Side-Chain Substitutions in a Minibinder Against a DUF3969 Family Protein

The target was a DUF3969 family protein from Deinococcus pimensis.

Target sequence: MTENVRMTLDMDVKSNETVLLTLLLGLLDVVERGVVHVDDAERMLLHPFRNARLAALGVRPEVLELLEASFFLGDTWRLGDASFRSTLKQLREGALMCLTAESPAPLRVRLSVEGT

Starting minibinder sequence: FSDLPKEVQDVINEAIEELKKQGYPNVTVKVYHYVLPANDGEPVEVYLITFKDKNGPLEIIHVYYKDGKVKKIVD

Computed backbone of the complex, before any changes:
């Protein structure tokens, strides 16, 4: 028997950026290692339809630009291993720069887990 | 839109017309454009094109453009 689980994170905008960038870094690592297919990563996080809402919620432009670049990761995989690995490196470095450009602050995140 | 290569514009217009035939007459289009390196040496221009309406996402098309030629990948 299969049971679906819904996980919800309630967070402020600054925490949202940190969580998004952290999820991106983790996803990039598992994609690089071949544990998660790039097509699955695109369905999970690297999907363009969220950026307009994130922008309206006040996510920094540099984070939005990084996410935008990540939408092309599958294309780089199709274009060749060198393109794919170069893009992975650039995305990782960009995510780390976005994280380190901020003053440290406590994360304000609440996790909820539900059966569906 | 009018600053996109004609071949890319044709892909977008075709997709809009096909979506109208499927019952989606009021489509919003957004285009992302990056120049990506390729293993065969010369960069490839990639246009990521999203289509949505008031009810949400409809379609994503990736268009690879090089030397006036396009290759379409529908997601």
């Amino acid at each position: 028997m299969t049971e679906n689980v819904r996980m919800t994170l309630d967070m402020d905008v600054k925490s949202n950026e940190t969580v998004l960038l952290t999820l991106l870094l983790g996803l990039l690592d598992v994609v690089e290692r071949g544990v998660v297919h790039v097509d699955d990563a695109e369905r999970m996080l690297l999907h363009p339809f969220r950026n307009a809402r994130l922008a309206a919620l006040g996510v920094r432009p540099e984070v939005l630009e990084l996410l935008e670049a990540s939408f092309f990761l599958g294309d780089t995989w199709r274009l060749g291993d060198a393109s794919f690995r170069s893009t992975l490196k650039q995305l990782r470095e960009g995510a780390l720069m976005c994280l380190t450009a901020e003053s440290p602050a406590p994360l304000r995140v609440r996790l909820s887990v539900e059966g569906t | 839109f009018s600053d996109l290569p004609k071949e890319v514009q044709d892909v977008i217009n075709e997709a809009i017309e096909e979506l109208k035939k499927q019952g989606y007459p009021n489509v919003t289009v957004k285009v992302y454009h990056y120049v990506l390196p390729a293993n065969d040496g010369e960069p490839v221009e990639v246009y990521l094109i999203t289509f949505k309406d008031k009810n949400g996402p409809l379609e994503i098309i990736h268009v690879y453009y090089k030397d006036g030629k396009v290759k379409k990948i529908v997601d």

All structures and binding outcomes described here were predicted by computation rather than measured.

The first round introduced I60V and Y64E into the starting design, the initial template (the best design so far). The variant ranked far lower and had no reliable predicted binding pose. In the template, binder I60 lay against target P48 and F49, while Y64, on the same strand, hydrogen-bonded to target D75 and touched L79. Glutamate would replace that hydrogen-bond donor with a negative charge beside an aspartate. This seemed more disruptive than trimming one carbon from I60, although the two effects were not separated.

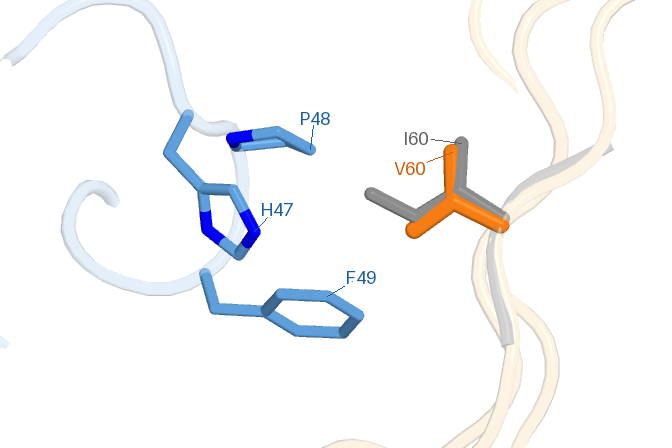
I60V near target H47, P48 and F49, with the variant overlaid on the template's pose, the old side chain in gray, the new one in orange and target residues in blue. Dashes in these pictures mark polar contacts in a single prediction; only those that persist from model to model count as bonds in the text.

The second round paired A38V with E59Q, and the result ranked lower. Loop residue 38 rested on target L79 as either alanine or valine, and strand residue 59 only grazed target F49 in both designs. Elsewhere, binder Y32 lost contact with target F71, and binder Y34 with target E68 and A69. The local contacts did not explain this loosening, and the template was retained.

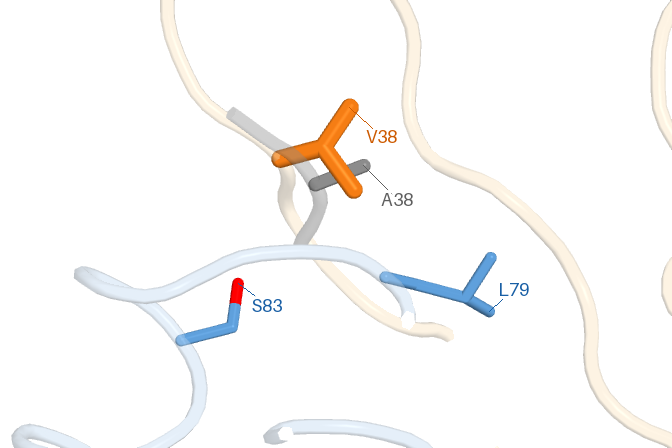
A38V beside target L79 and S83.

With Y32F and N39D, the design ranked higher. On the binder's first strand, F32 kept the tyrosine's contacts with target P48, E68, F71 and F72. In the following loop, D39 preserved the backbone-to-backbone hydrogen bond to target L79 and the contact with G80, while adding packing against A82 and hydrogen bonds to the backbone of D81, A82 and S83. These three residues begin a helix, where exposed backbone NH groups make good partners for a carboxylate. Such helix capping was a plausible source of the gain, though Y32F could have contributed. Both substitutions entered the template.

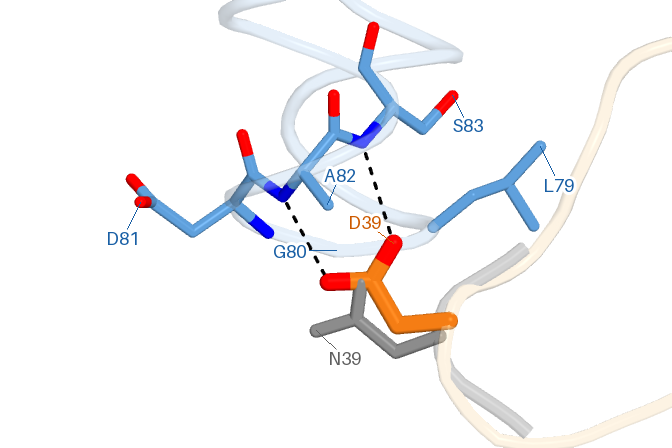
N39D with target L79, G80, D81, A82 and S83.

P37I, tested alone in the next round, ranked lower. The backbone hydrogen bond from this loop position to target S83 survived, but its neighbors were disturbed. Binder L36 traded contact with target F72 for target D75, and binder D39 lost both its packing on A82 and its hydrogen bond to the S83 backbone. Proline restricts backbone rotation and may have helped position the loop, so it stayed in the template.

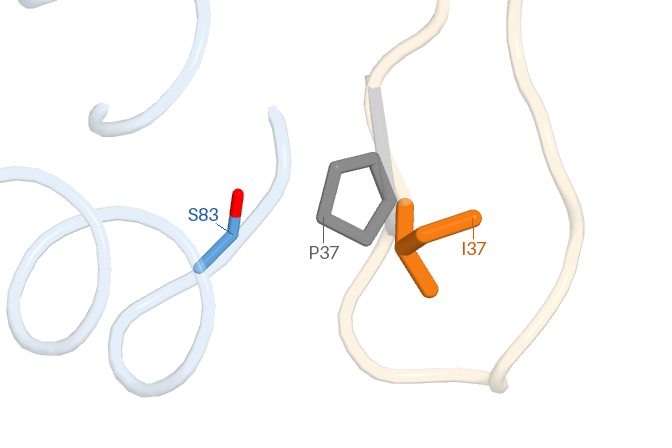
P37I next to target S83.

The combination of P57N and Y64R ranked far lower, with no dependable model of the complex. Binder P57 had supplied a nonpolar loop contact with target F49, for which asparagine is poorly suited. Arginine at 64 might in principle have paired with target D75, but it lacks the aromatic ring that had packed against that residue and L79. Either loss could have been responsible, and neither substitution was kept.

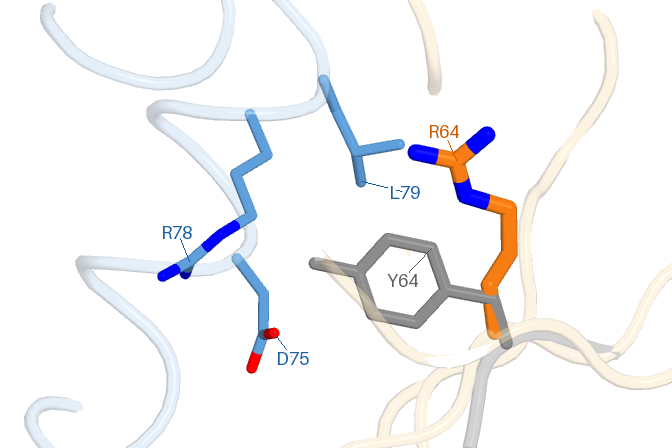
Y64R near target D75, R78 and L79, with the variant overlaid on the template's pose.

The sixth round brought P37Y and L48R. This variant also ranked far lower and could not be placed on the target with confidence. Binder L48, on the second strand, had packed against target F71 and F72, so arginine probably forced a charge into a hydrophobic part of the interface. Tyrosine meanwhile removed the loop proline whose backbone bonded to target S83. Both were discarded.

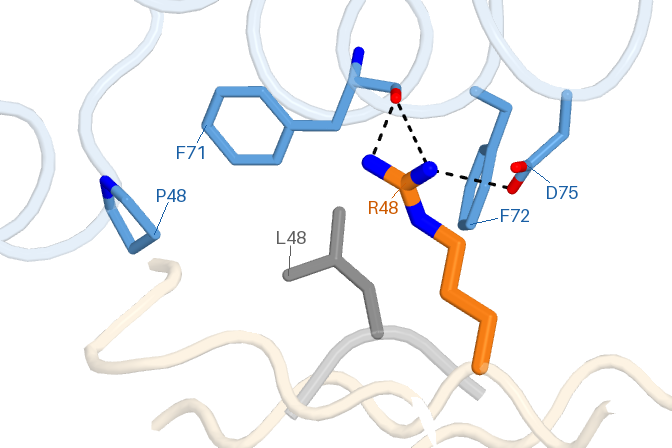
L48R among target P48, F71, F72 and D75.

Two acidic loop residues of the binder were neutralized by D3N and D75Q, and the design ranked higher. Position 3 had no persistent contact with the target before or after. The binder's own D75, however, had been close to target E42, and glutamine removed this pairing of like charges without forming a lasting contact itself. The adjacent binder V74 now packed against target R78. Relief of repulsion was the likeliest explanation, although D3N was not tested separately. The pair was carried forward.

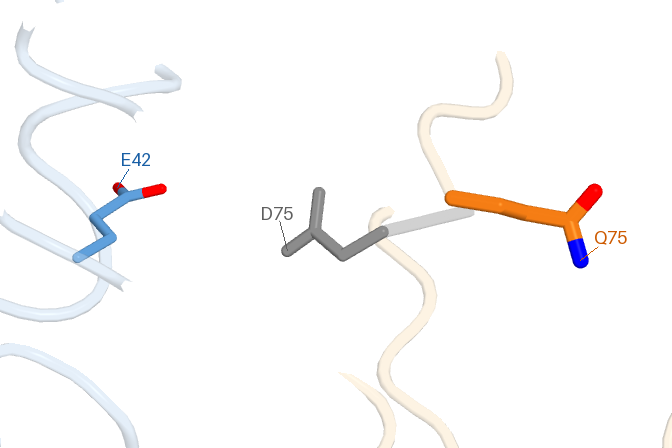
Binder substitution D75Q and target E42.

A38R together with F51W ranked far lower, leaving the binding pose uncertain. Binder A38 had touched target L79, and F51, on the second strand, had only brushed target F49. Both replacements were larger, and tryptophan may have been hard to accommodate in the binder's fold, but these modest contacts offered no clear explanation. The template remained as it was.

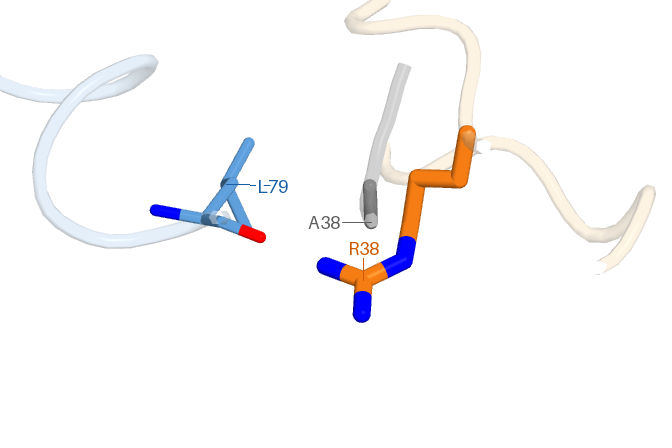
A38R near target L79, with the variant overlaid on the template's pose.

The single substitution L36F ranked lower. Phenylalanine reached the same target residues from the first strand as leucine had: F72, T76 and L79. The cost appeared in the next loop, where binder P37 lost its hydrogen bond to target S83, A38 lost contact with target L79, and D39 lost its backbone bond to L79. The larger ring apparently displaced the loop, showing how a conservative hydrophobic exchange can disturb interactions several residues away. Leucine was retained.

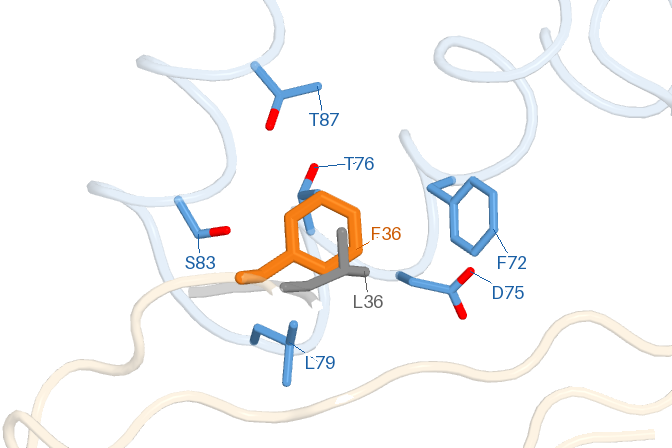
L36F with target F72, D75, T76, L79, S83 and T87.

In the tenth round, H33M and D39F gave a design that ranked far lower and lacked a credible pose. Binder H33, on the first strand, had been in only marginal contact with target F72, whereas D39 had bonded to the backbone of target D81, A82 and S83. A phenylalanine side chain cannot cap a helix in this way, which made D39F the stronger suspect. Neither change was adopted.

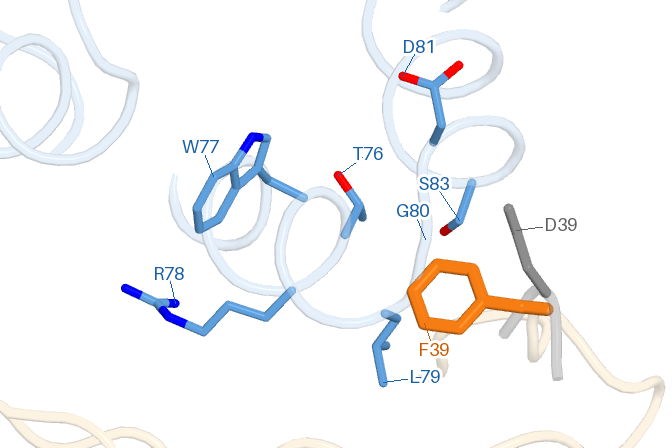
D39F near target T76, W77, R78, L79, G80, D81 and S83, with the variant overlaid on the template's pose.

Y34R, made on its own, ranked higher. The tyrosine on the binder's first strand had packed against target E68, A69 and F72. Arginine gave up A69 but kept the other two contacts and formed salt bridges with target E65 and E68. Its chemistry appeared to suit this border between acidic and nonpolar surfaces, since the long side chain could lie along the target while its charged tip met two glutamates on successive helical turns. This variant became the template.

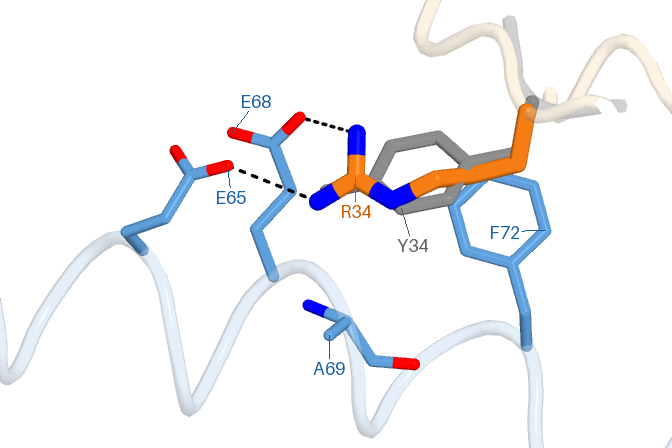
Y34R with target E65, E68, A69 and F72.

When D39H was combined with Y64L, the design ranked lower. Binder H39 kept the backbone bond to target L79 but none of the capping bonds or the packing on G80 and A82. Binder L64 could not hydrogen-bond to target D75 and scarcely reached either it or L79. Binder R34 and P37 also stopped packing against target E68 and S83, respectively. Each substitution had removed polar interactions, so both may have contributed, and both were dropped.

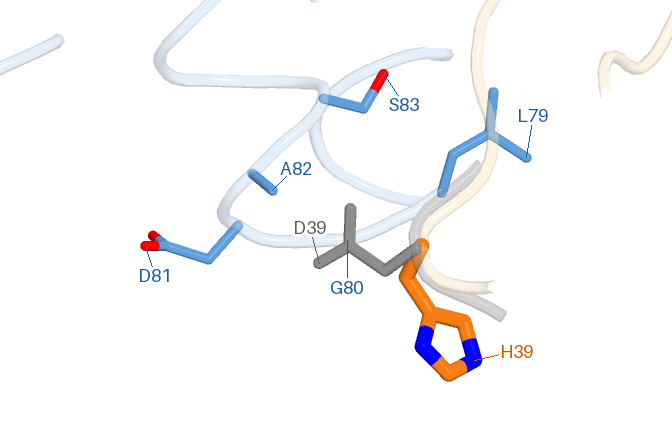
D39H with target L79, G80, D81, A82 and S83.

F32Y and F51L left the ranking about the same. The restored binder Y32 contacted target P48, E68, F71 and F72 just as phenylalanine had, and L51, like F51, only skimmed target F49. Binder R34 lost its packing on target E68 with little apparent cost. The hydroxyl at 32 thus seemed unimportant, which pointed further toward N39D as the source of the third round's gain. The template was not replaced.

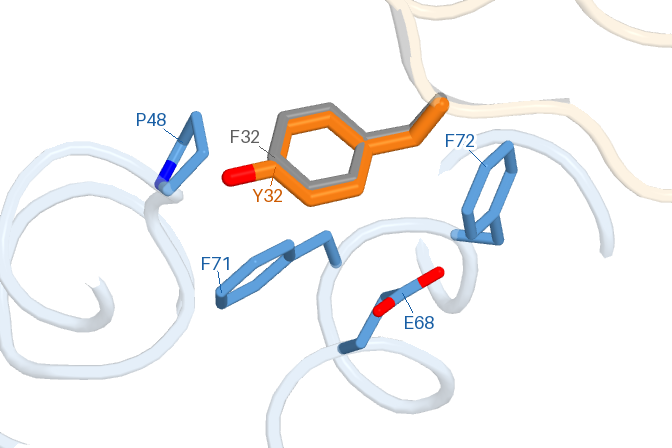
F32Y among target P48, E68, F71 and F72.

The next round joined A38Q to I60V, and the design ranked about level with the template. Binder Q38 still touched target L79, while V60 held on to target F49 but no longer reached P48. Binder P37 also lost its packing against target S83. The tolerance of valine here suggested that Y64E had been the main problem in the first round. With no gain, neither substitution was carried forward.

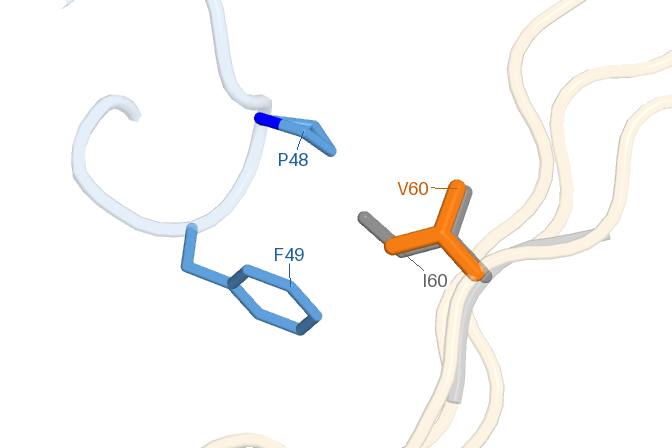
I60V beside target P48 and F49.

R34H with A38K likewise ranked about the same. Binder H34 replaced the two salt bridges with a hydrogen bond to target E68 and packed against E68, A69 and F72. Binder K38 maintained contact with target L79, and L36 gained one with target D75. A polar interaction with E68 may therefore have been sufficient at position 34. The acceptance of lysine at 38 also argued against length or positive charge alone explaining the A38R result. The template stood.

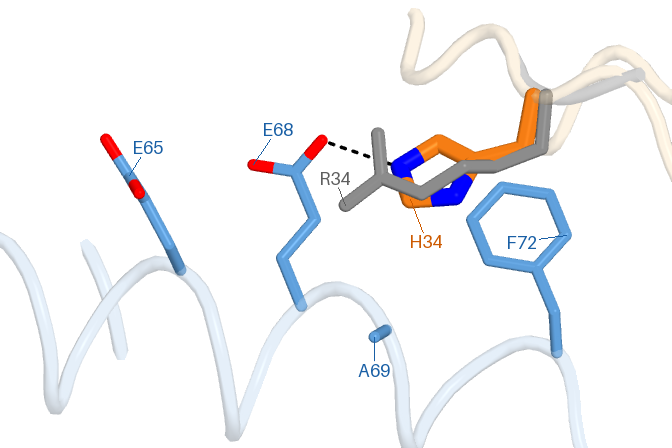
R34H with target E65, E68, A69 and F72.

The pairing of D39E and V44N ranked far lower. Binder E39 touched only target G80 and had lost all of the aspartate's hydrogen bonds, while N44, on the second strand, gave up the valine's packing on target L79. Binder V74 also left target R78, and new contacts from binder P43 to target L79 and binder K52 to target F49 did not compensate. Glutamate preserved the charge, but its extra carbon probably spoiled the capping geometry. Its effect could not be separated from the lost hydrophobic contact, and the variant was set aside.

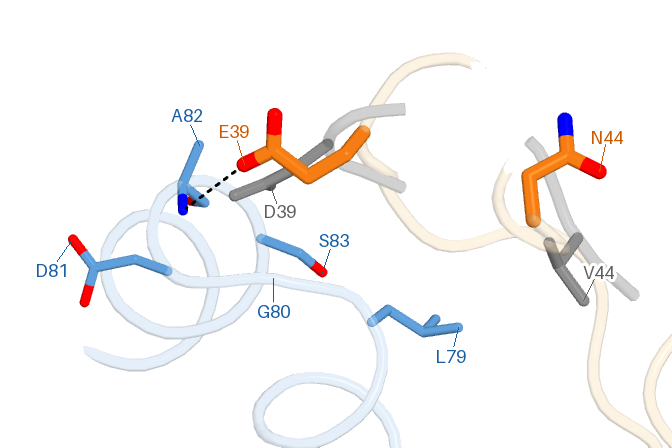
D39E and V44N with target L79, G80, D81, A82 and S83.

F32L and P37I together produced no clear change in rank. Binder L32 retained target E68, F71 and F72 but not P48, and I37 lost the backbone bond to target S83, now barely reaching it. Binder L36 again exchanged target F72 for D75, and binder R34 and D39 stopped packing against target E68 and A82, respectively. The contacts did not explain why P37I was tolerated here after ranking lower alone. The template was kept.

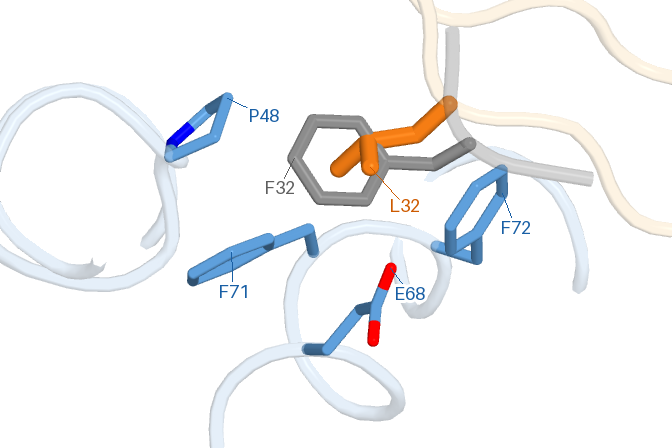
F32L among target P48, E68, F71 and F72.

The best design overall was the template established in the eleventh round, carrying D3N, Y32F, Y34R, N39D and D75Q. It ranked far higher than the starting design, and its interface was predicted with confidence.

Final minibinder sequence: FSNLPKEVQDVINEAIEELKKQGYPNVTVKVFHRVLPADDGEPVEVYLITFKDKNGPLEIIHVYYKDGKVKKIVQ

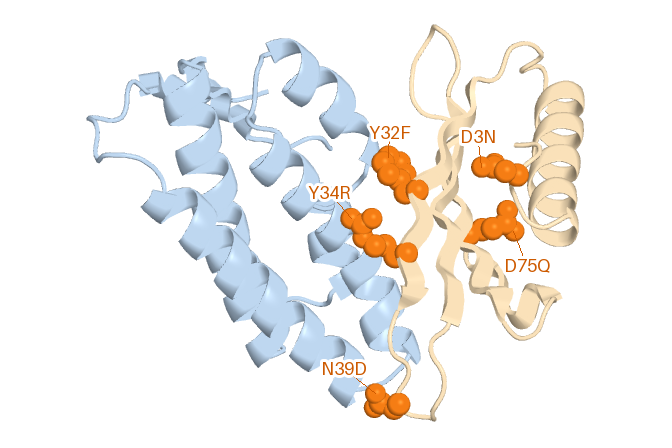
The final complex, with the target in pale blue, the binder in pale orange and the side chains that differ from the starting design as orange spheres.

For this target, the predictions favored a largely nonpolar sheet face with precisely placed polar groups around it. Binder F32, L36, V44, V46, L48, T50, P57 and I60 covered the surface formed by target P48, F49, F71, F72 and L79. Tyrosine or leucine was tolerated at 32 and valine at 60, but leucine was preferred to phenylalanine at 36. The favored polar features were aspartate at 39 to cap the target helix beginning at D81, arginine or perhaps histidine at 34 to engage target E68, and tyrosine at 64, alongside binder H62, to hydrogen-bond to target D75. Proline was the safest choice at 37, while 38 accepted alanine, glutamine or lysine.

The predictions argued against an acidic binder residue near target E42, extra bulk at 36, and charged or polar replacements at the packing positions 44, 48 and 57, although the evidence on E42 and those three positions came from paired substitutions. Every variant that replaced D39 or Y64 ranked lower, making these the side chains most worth preserving for predicted binding.